# Designing a minibinder for a DinB family protein

The target is a DinB family protein from Clostridium botulinum.

Target sequence: MLGEFLETYKANRQLTYDILNQLSDEELKKAWTRPGLNSFVKNIKEMISVENAFITAIDNEDMSFDNVPDVFDFSGDLNRDKLLDGLKESDERLEKCINNIKGNKVIKWYDISIALETHLTNLIAHEVFHQGMMAMALYQFGIDIPKSWMESWALPQTIK

Starting binder sequence: SERLQELVDRAANEPLTVDQLFDLFAEFADVLFEESDDGGHPTPELFRFMMDFMTAFFKKLRS

Predicted complex (target, then binder):
């Protein structure tokens, strides 16, 4: 079950690599017209930050966004190489964390408790939600949908 | 919230074209961010709505 999760997570991560490598530097930083996390770089940075919070929550058995350590330095110019490094380092941390789990865990989420399996499903859901937001931006700007995204999610070609 | 649940139900039950489904996703995302705190991190309840919505969304894309 945890091995199947890691396979699924890595396959899903490849989609994020594909868009990060396909977009130009200008497209990555382009401001979207909607409020909140309104660029590709901001969405990918959020994915890195939240992944690290989920990892810390496994170790602490308590999910908190208030005390998430800055595991990765996001100061300065946030570019493709920094995001690639952040994703790789965070995914390695996740894999190490999962491989060290000994038995069942329950994670406290504010006033409820969830099984480890639900916690990990929430992480994938968060990753895919941000990929969906990025897909919406691709459609809005008329930027081609990556081939791997079309194949994985049965997404239609952009109408230009 | 009732608004998020309504959007989940529409994604699950309405016959939608792909364009309509992505319009629904955009609306869901806007409502979700309005209900999230300023940190942008959803509460457990909002994660449940996110999970439910994404399940319905992918089921329709795969159909």
């Amino acid at each position: 079950m945890l091995g199947e999760f890691l396979e699924t997570y890595k396959a899903n991560r490849q989609l994020t690599y594909d868009i990060l490598n396909q977009l130009s530097d200008e497209e990555l930083k382009k401001a979207w017209t909607r409020p909140g996390l309104n660029s590709f770089v901001k969405n990918i940075k959020e994915m890195i930050s939240v992944e690290n919070a989920f990892i810390t929550a496994i170790d602490n058995e308590d999910m908190s966004f208030d005390n998430v350590p800055d595991v990765f330095d996001f100061s300065g110019d946030l570019n493709r190489d920094k995001l690639l490094d952040g994703l790789k380092e965070s995914d390695e941390r996740l894999e190490k964390c999962i491989n060290n789990i000994k038995g069942n865990k329950v994670i406290k989420w504010y006033d409820i408790s969830i099984a480890l399996e639900t916690h990990l499903t929430n992480l994938i859901a968060h990753e895919v939600f941000h990929q969906g937001m990025m897909a919406m931006a691709l459609y809005q700007f008329g930027i081609d949908i990556p081939k791997s995204w079309m194949e994985s999610w049965a997404l239609p070609q952009t109408i230009k | 919230s009732e608004r998020l649940q309504e959007l989940v139900d529409r994604a699950a039950n309405e016959p939608l074209t792909v364009d309509q489904l992505f319009d629904l996703f955009a609306e869901f995302a806007d409502v979700l961010f309005e209900e999230s705190d300023d940190g942008g991190h959803p509460t457990p309840e909002l994660f449940r709505f996110m999970m439910d919505f994404m399940t319905a969304f992918f089921k329709k894309l795969r159909s």

All structures and outcomes here are computed predictions, and none has been tested by experiment.

## M50Y

The starting binder is the first reference, the best design so far against which a variant is compared. Its M50, in helix 3, rests on target H126 and F129. Is predicted binding tighter, looser or the same with M50Y?

Looser. The variant has no reliable modelled placement on the target. A flexible methionine may fit between these target rings more easily than a rigid, bulkier tyrosine.

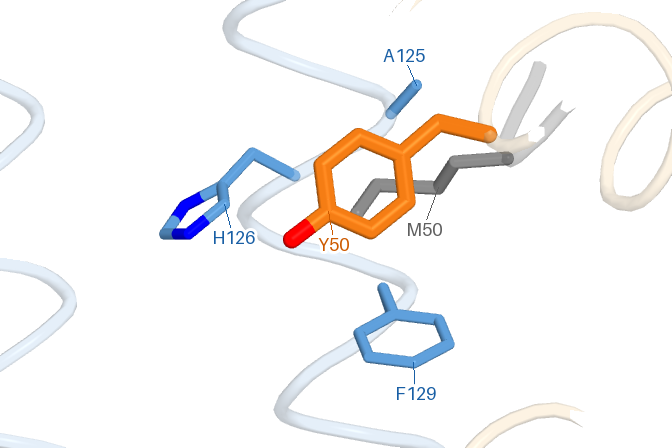
M50Y beside target A125, H126 and F129, with the old side chain gray, the new one orange and target residues blue. These views use one predicted model apiece and draw its polar contacts as dashes; a bond that most other predictions lack is treated as absent in the text.

## L46M

Binder L46, also in helix 3, makes no steady contact with the target. How would you characterise the predicted effect of L46M?

Predicted binding improves greatly, and this variant becomes the reference. M46 has no steady contact either, but binder H41 gains a hydrogen bond to target D66, binder P42 meets target F65, and binder M50 reaches target A125. Binder F33 leaves target L37. The benefit seems indirect, perhaps through a shift in how the loop and helix 3 sit.

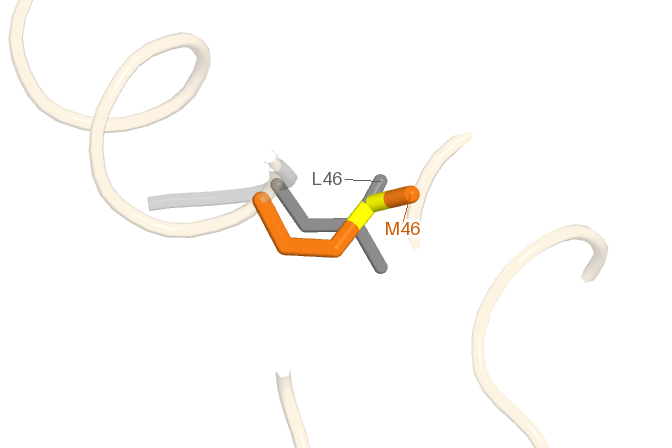
L46M, with no target residue close enough to be drawn.

## A29L

Binder A29, in helix 2, lies against target F129. If the binder carried A29L, would its predicted binding get stronger?

No, it is predicted to weaken sharply. L29 reaches target M133 and M136 as well as F129, but binder A26 loses target M136, binder F33 loses target F129, and the hydrogen bond from binder H41 to target D66 disappears. With these neighbours, leucine may gain its contacts by displacing others.

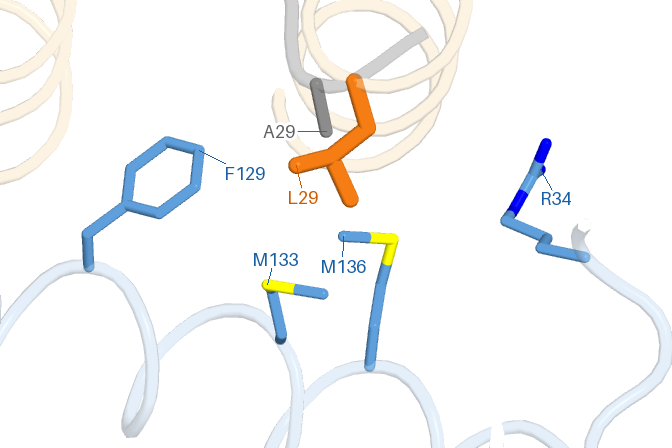
A29L near target R34, F129, M133 and M136.

## F25Y, F28H and M51D

Binder F25 covers target F129, G132, M133 and M136, binder F28 leans on target F129, and binder M51 touches target T121 and A125. Do F25Y, F28H and M51D together raise, lower or preserve predicted binding?

They lower it greatly, leaving no dependable modelled complex. Each edit brings a polar or charged group to a largely nonpolar surface, where shedding water is probably costly. No single edit can be blamed.

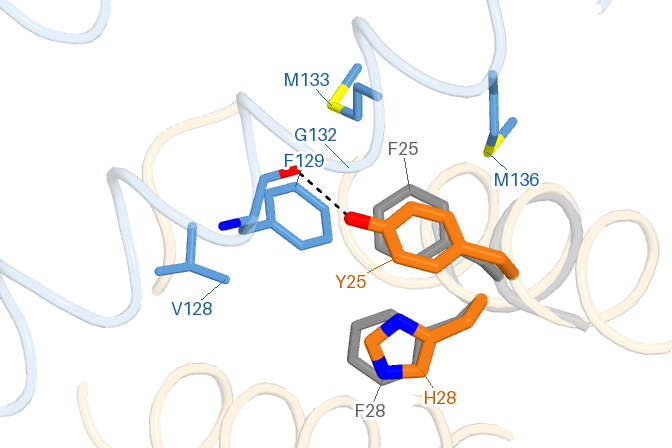
F25Y and F28H near target V128, F129, G132, M133 and M136.

## M51G

M51G removes the helix 3 side chain that lies on target T121 and A125. What is your verdict on predicted binding: tighter, looser or the same?

Tighter, so M51G joins L46M in the reference. G51 only grazes target A125, and binder M50 loses that residue, while binder F22 gains target I159. Removing bulk may let the helix settle differently, though the contacts do not clearly explain the gain.

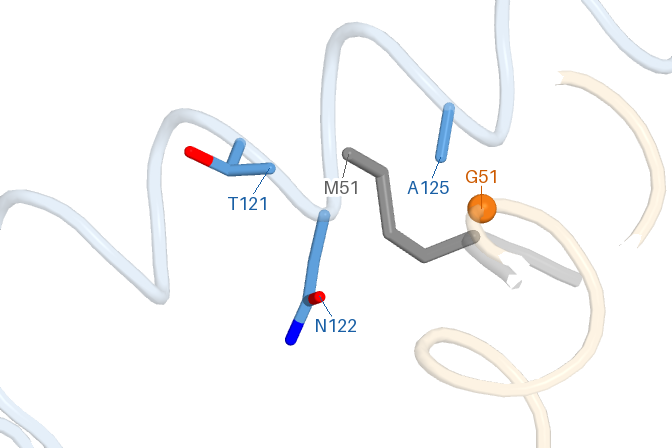
M51G near target T121, N122 and A125.

## R62T

Near the end of helix 3, binder R62 forms a hydrogen bond to the backbone of target S152. What is the predicted outcome of R62T?

Predicted binding is severely impaired. T62 only brushes target S152, W153 and A154. Binder V18 also loses target P156, and binder F22 loses target I159. Threonine is probably too short to hold this end of the interface as arginine does.

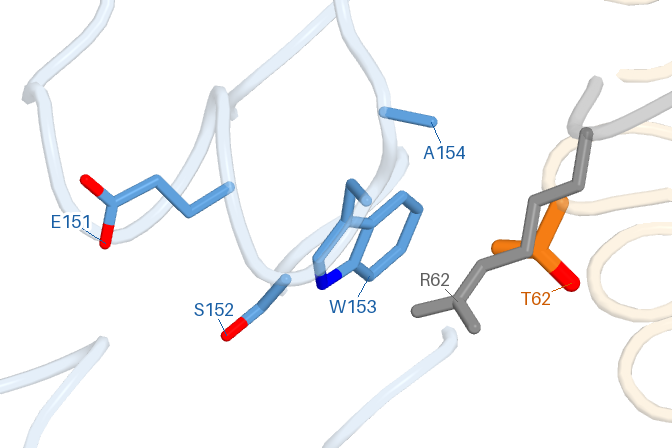
R62T near target E151, S152, W153 and A154.

## F28L, F58K and L61F

Binder F28 touches target F129, binder F58 sits on target V128 and W153, and binder L61 meets target L155. Would F28L, F58K and L61F together strengthen predicted binding?

No, it would be much weaker in the prediction. L28 and F61 keep their partners, but K58 retains only W153. Binder V18, F22 and A26 lose target P156, I159 and M136, respectively. Placing a charge on a hydrophobic patch is a plausible cause, although the lysine is not tested alone.

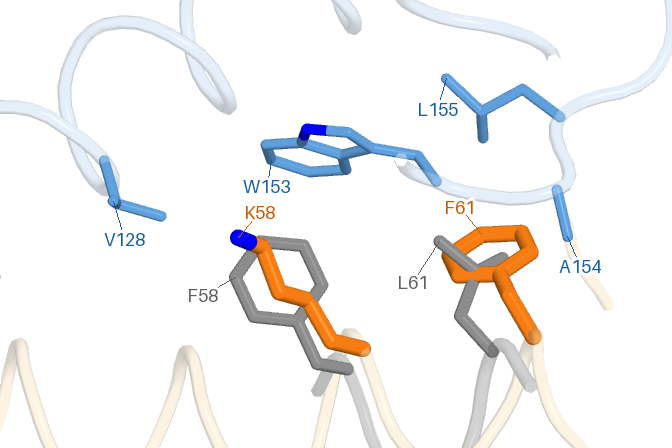
L61F and F58K near target V128, W153, A154 and L155.

## F28V

F28V changes only the helix 2 ring that leans on target F129. Does it raise, lower or preserve predicted binding?

It lowers it. V28 still touches target F129, and new contacts even appear, from binder A29 to target M133 and from binder F33 to target L37 and H130. Extra contacts evidently do not guarantee a better design. Valine may cover the target ring less well, and its branching near the backbone is less suited to a helix.

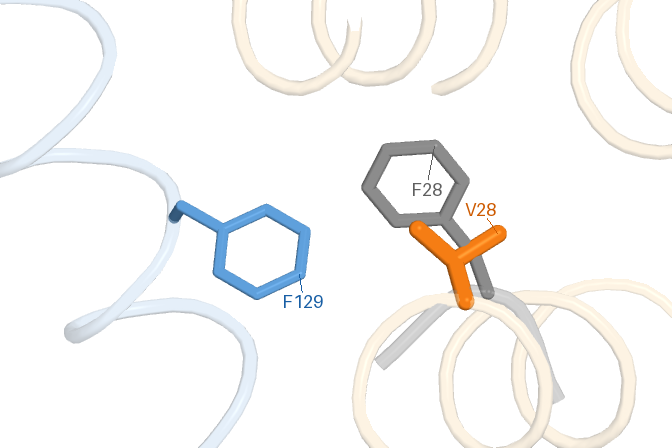
F28V beside target F129.

## F47M

Binder F47, in helix 3, occupies a pocket formed by target F54, F65, W109, N122 and H126. Does F47M make predicted binding tighter, looser or the same?

About the same, and the reference keeps F47. M47 holds target W109, N122 and H126 but no longer reaches F54 or F65. A flexible hydrophobic chain apparently fills enough of this pocket to stand in for the ring.

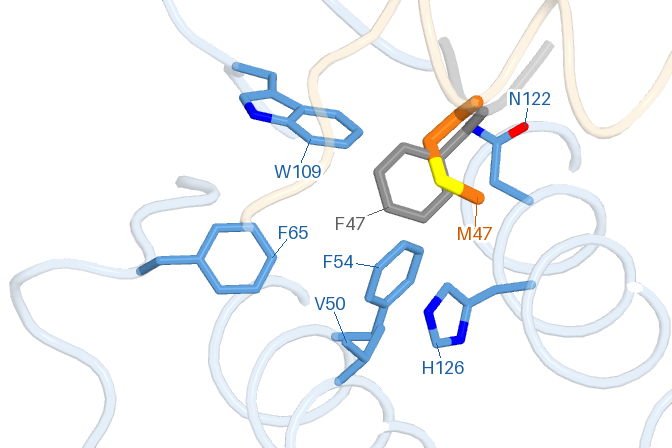
F47M among target V50, F54, F65, W109, N122 and H126.

## A26E, A29L and M54A

Binder A26 touches target M136, binder A29 touches target F129, and binder M54 spans target V128, F129 and W153. How would you describe the predicted effect of combining A26E, A29L and M54A?

Predicted binding improves, and all three edits enter the reference. E26 forms a salt bridge with target R34, L29 lies against target R34, F129 and M133, and A54 keeps target V128 and F129.

Elsewhere, binder P44 gains a backbone hydrogen bond to target N122, and binder F57 reaches target G132. Binder F22 exchanges target A135 and L155 for Q140, and binder V18 loses target P156.

A29L fares badly alone, so its effect appears to depend on its neighbours. The smaller A54 may make room, or the salt bridge may steady a shifted helix, but the credit belongs to the combination.

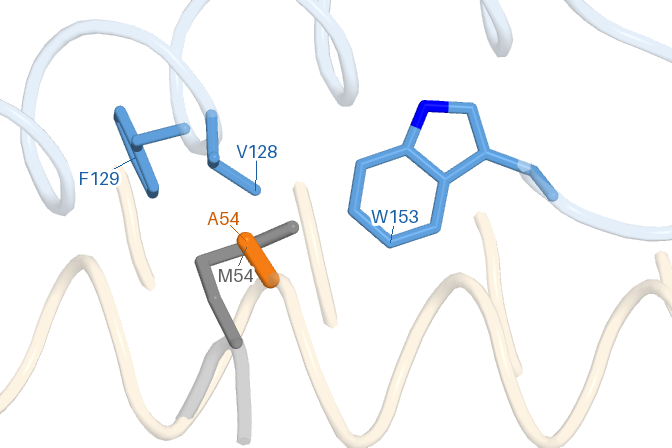
M54A near target V128, F129 and W153.

## F28L, P44L and F53A

Binder F28 rests on target F129, which binder F53 only skims. Binder P44 nestles against target W109, I112 and I114, with its backbone hydrogen-bonded to target N122. If the binder carried F28L, P44L and F53A, would predicted binding get stronger?

No, it is predicted to weaken greatly, and the binder finds no convincing position on the target. Losing proline may disturb the start of helix 3, while losing the rings could loosen the binder's own packing. These effects cannot be separated here.

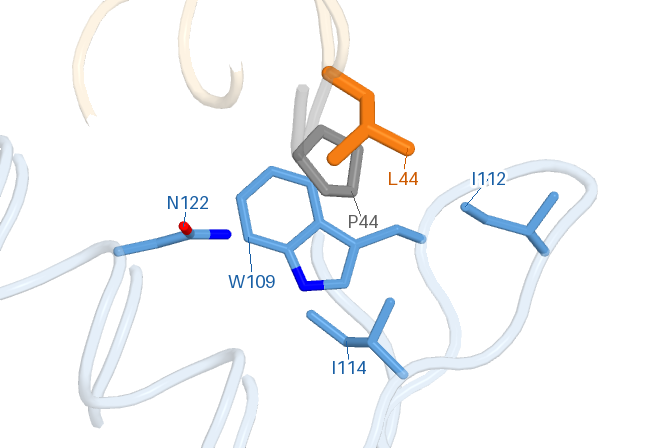
P44L near target W109, I112, I114 and N122.

## E45D

Binder E45, early in helix 3, has no lasting contact with the target. Does E45D raise, lower or preserve predicted binding?

It roughly preserves it, and the reference keeps E45. D45 has no steady target partner either. Shortening the side chain while keeping its negative charge probably changes little that the target encounters.

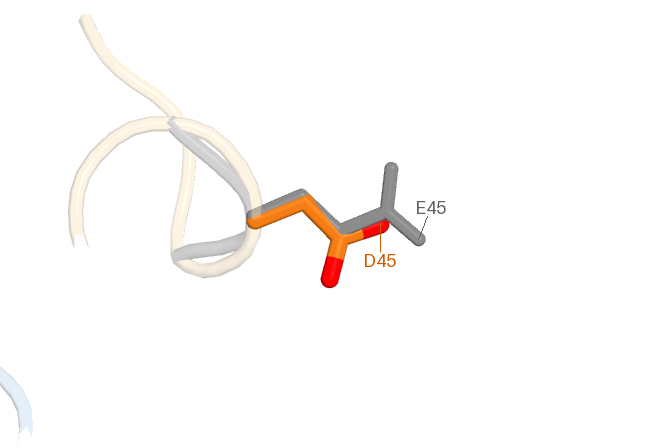
E45D, with no target residue near enough to be drawn.

## F22I

Binder F22, in helix 2, lies across target M136, Y139 and Q140. With F22I, is predicted binding tighter, looser or the same?

Looser. I22 keeps target M136 and Q140 but loses Y139. Isoleucine is still hydrophobic, so the loss probably reflects the shorter reach and the missing ring against the target's tyrosine.

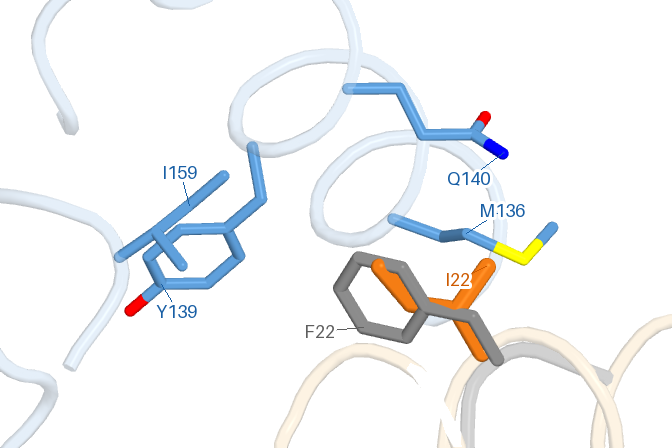
F22I near target M136, Y139, Q140 and I159.

## F47W

F47W enlarges the binder ring that sits among target F54, F65, W109, N122 and H126. What outcome would you expect for predicted binding?

It is greatly impaired in the prediction. W47 gains target V50 but loses W109 and N122. Binder P44 loses its backbone hydrogen bond to target N122, and binder F57 leaves target M136. Tryptophan seems too large to fit without shifting helix 3.

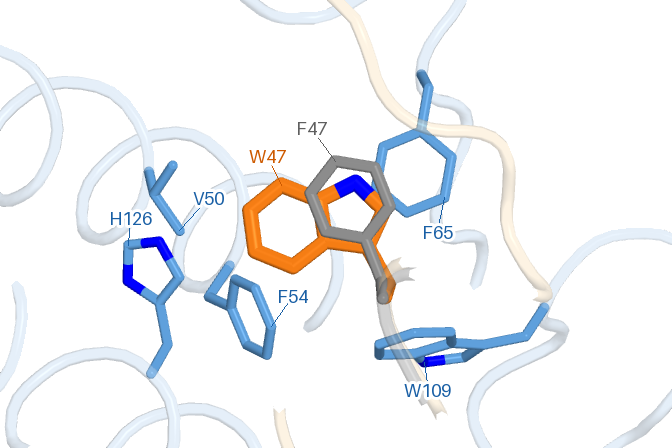
F47W near target V50, F54, F65, W109 and H126, with the old binder overlaid on the new pose.

## F47G

F47G removes the binder side chain from that same pocket, lined by target F54, F65, W109, N122 and H126. Would predicted binding get stronger?

No, it is predicted to weaken instead. G47 makes only glancing contact with target N122 and A125, and binder P44 loses target I112. Together with the methionine and tryptophan results, this suggests that the pocket rewards filling but tolerates excess bulk even less than a vacancy.

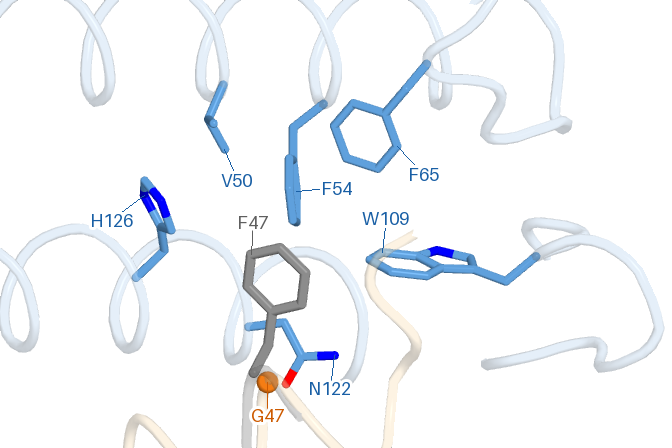
F47G among target V50, F54, F65, W109, N122 and H126.

## F22Y, F47I and A54F

Binder F22 touches target M136, Y139 and Q140, binder F47 fills the pocket beside target W109 and H126, and binder A54 faces target V128 and F129. Do F22Y, F47I and A54F together raise, lower or preserve predicted binding?

They lower it steeply, and no trustworthy bound arrangement emerges. A ring at binder position 54 may crowd the target helix, and branched isoleucine may fit the pocket poorly. The added hydroxyl at position 22 could also contribute, since none of these edits is isolated.

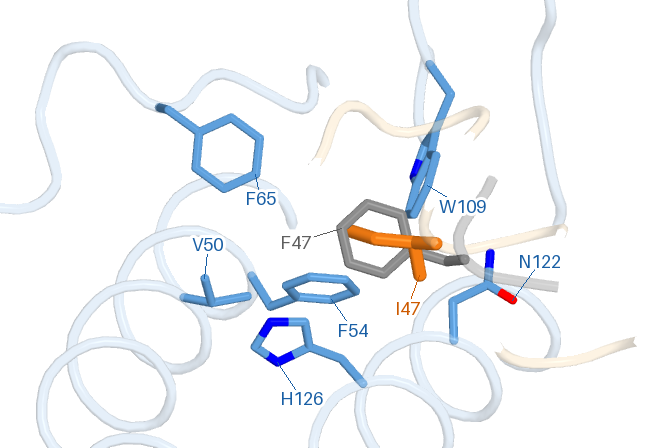
F47I among target V50, F54, F65, W109, N122 and H126.

## L29P

Binder L29, within helix 2, contacts target R34, F129 and M133. What is your verdict on L29P: tighter, looser or unchanged predicted binding?

Much looser. P29 hardly reaches target F129, and binder L32 loses that residue too. Proline cannot donate the backbone hydrogen bond that a helix needs, so it probably distorts helix 2 as well as removing leucine's contacts.

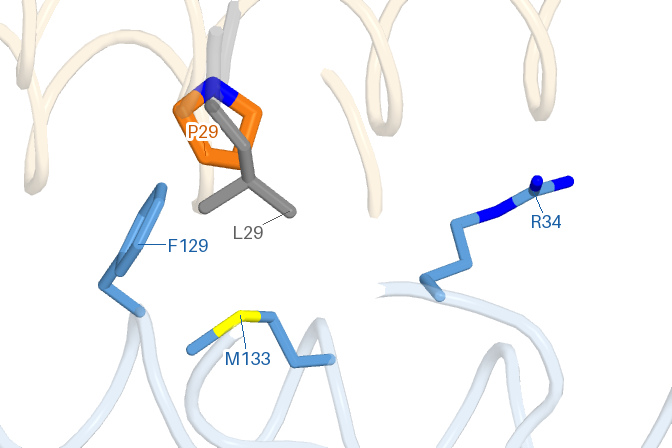
L29P near target R34, F129 and M133.

## What this target wants from a binder

The best design carries A26E, A29L, L46M, M51G and M54A. It is predicted to bind far better than the starting binder, and its interface is modelled with confidence.

Final binder sequence: SERLQELVDRAANEPLTVDQLFDLFEEFLDVLFEESDDGGHPTPEMFRFMGDFATAFFKKLRS

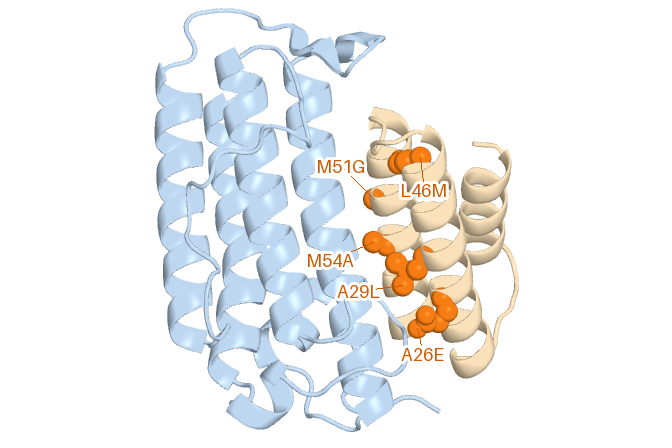
The whole final complex, with the target pale blue, the binder pale orange and side chains that differ from the start as orange spheres.

The predictions favor a broad hydrophobic face over the target helix bearing V128, F129, M133 and M136. Binder F25, F28, L29, L32, M50, F57 and F58 supply it, with F22 and L61 extending it to target Y139. Phenylalanine does better than the smaller branched residues tried alone at positions 22 and 28, and methionine does better than tyrosine at 50.

At binder position 47, the predictions favor phenylalanine or methionine in the pocket beside target W109 and H126, with P44 seated nearby. They also favor glycine at 51, the long arginine at 62, and methionine at 46, despite its lack of steady target contact. Binder E26 and D30 offer negative charge to target R34, although the benefit of E26, L29 and A54 is seen only as a set.

The predictions argue against overfilling or emptying the pocket at binder position 47, placing proline within helix 2, and introducing leucine at 29 without its accompanying edits. Less certainly, because the evidence comes from combined edits, they also argue against polar or charged groups on the hydrophobic face.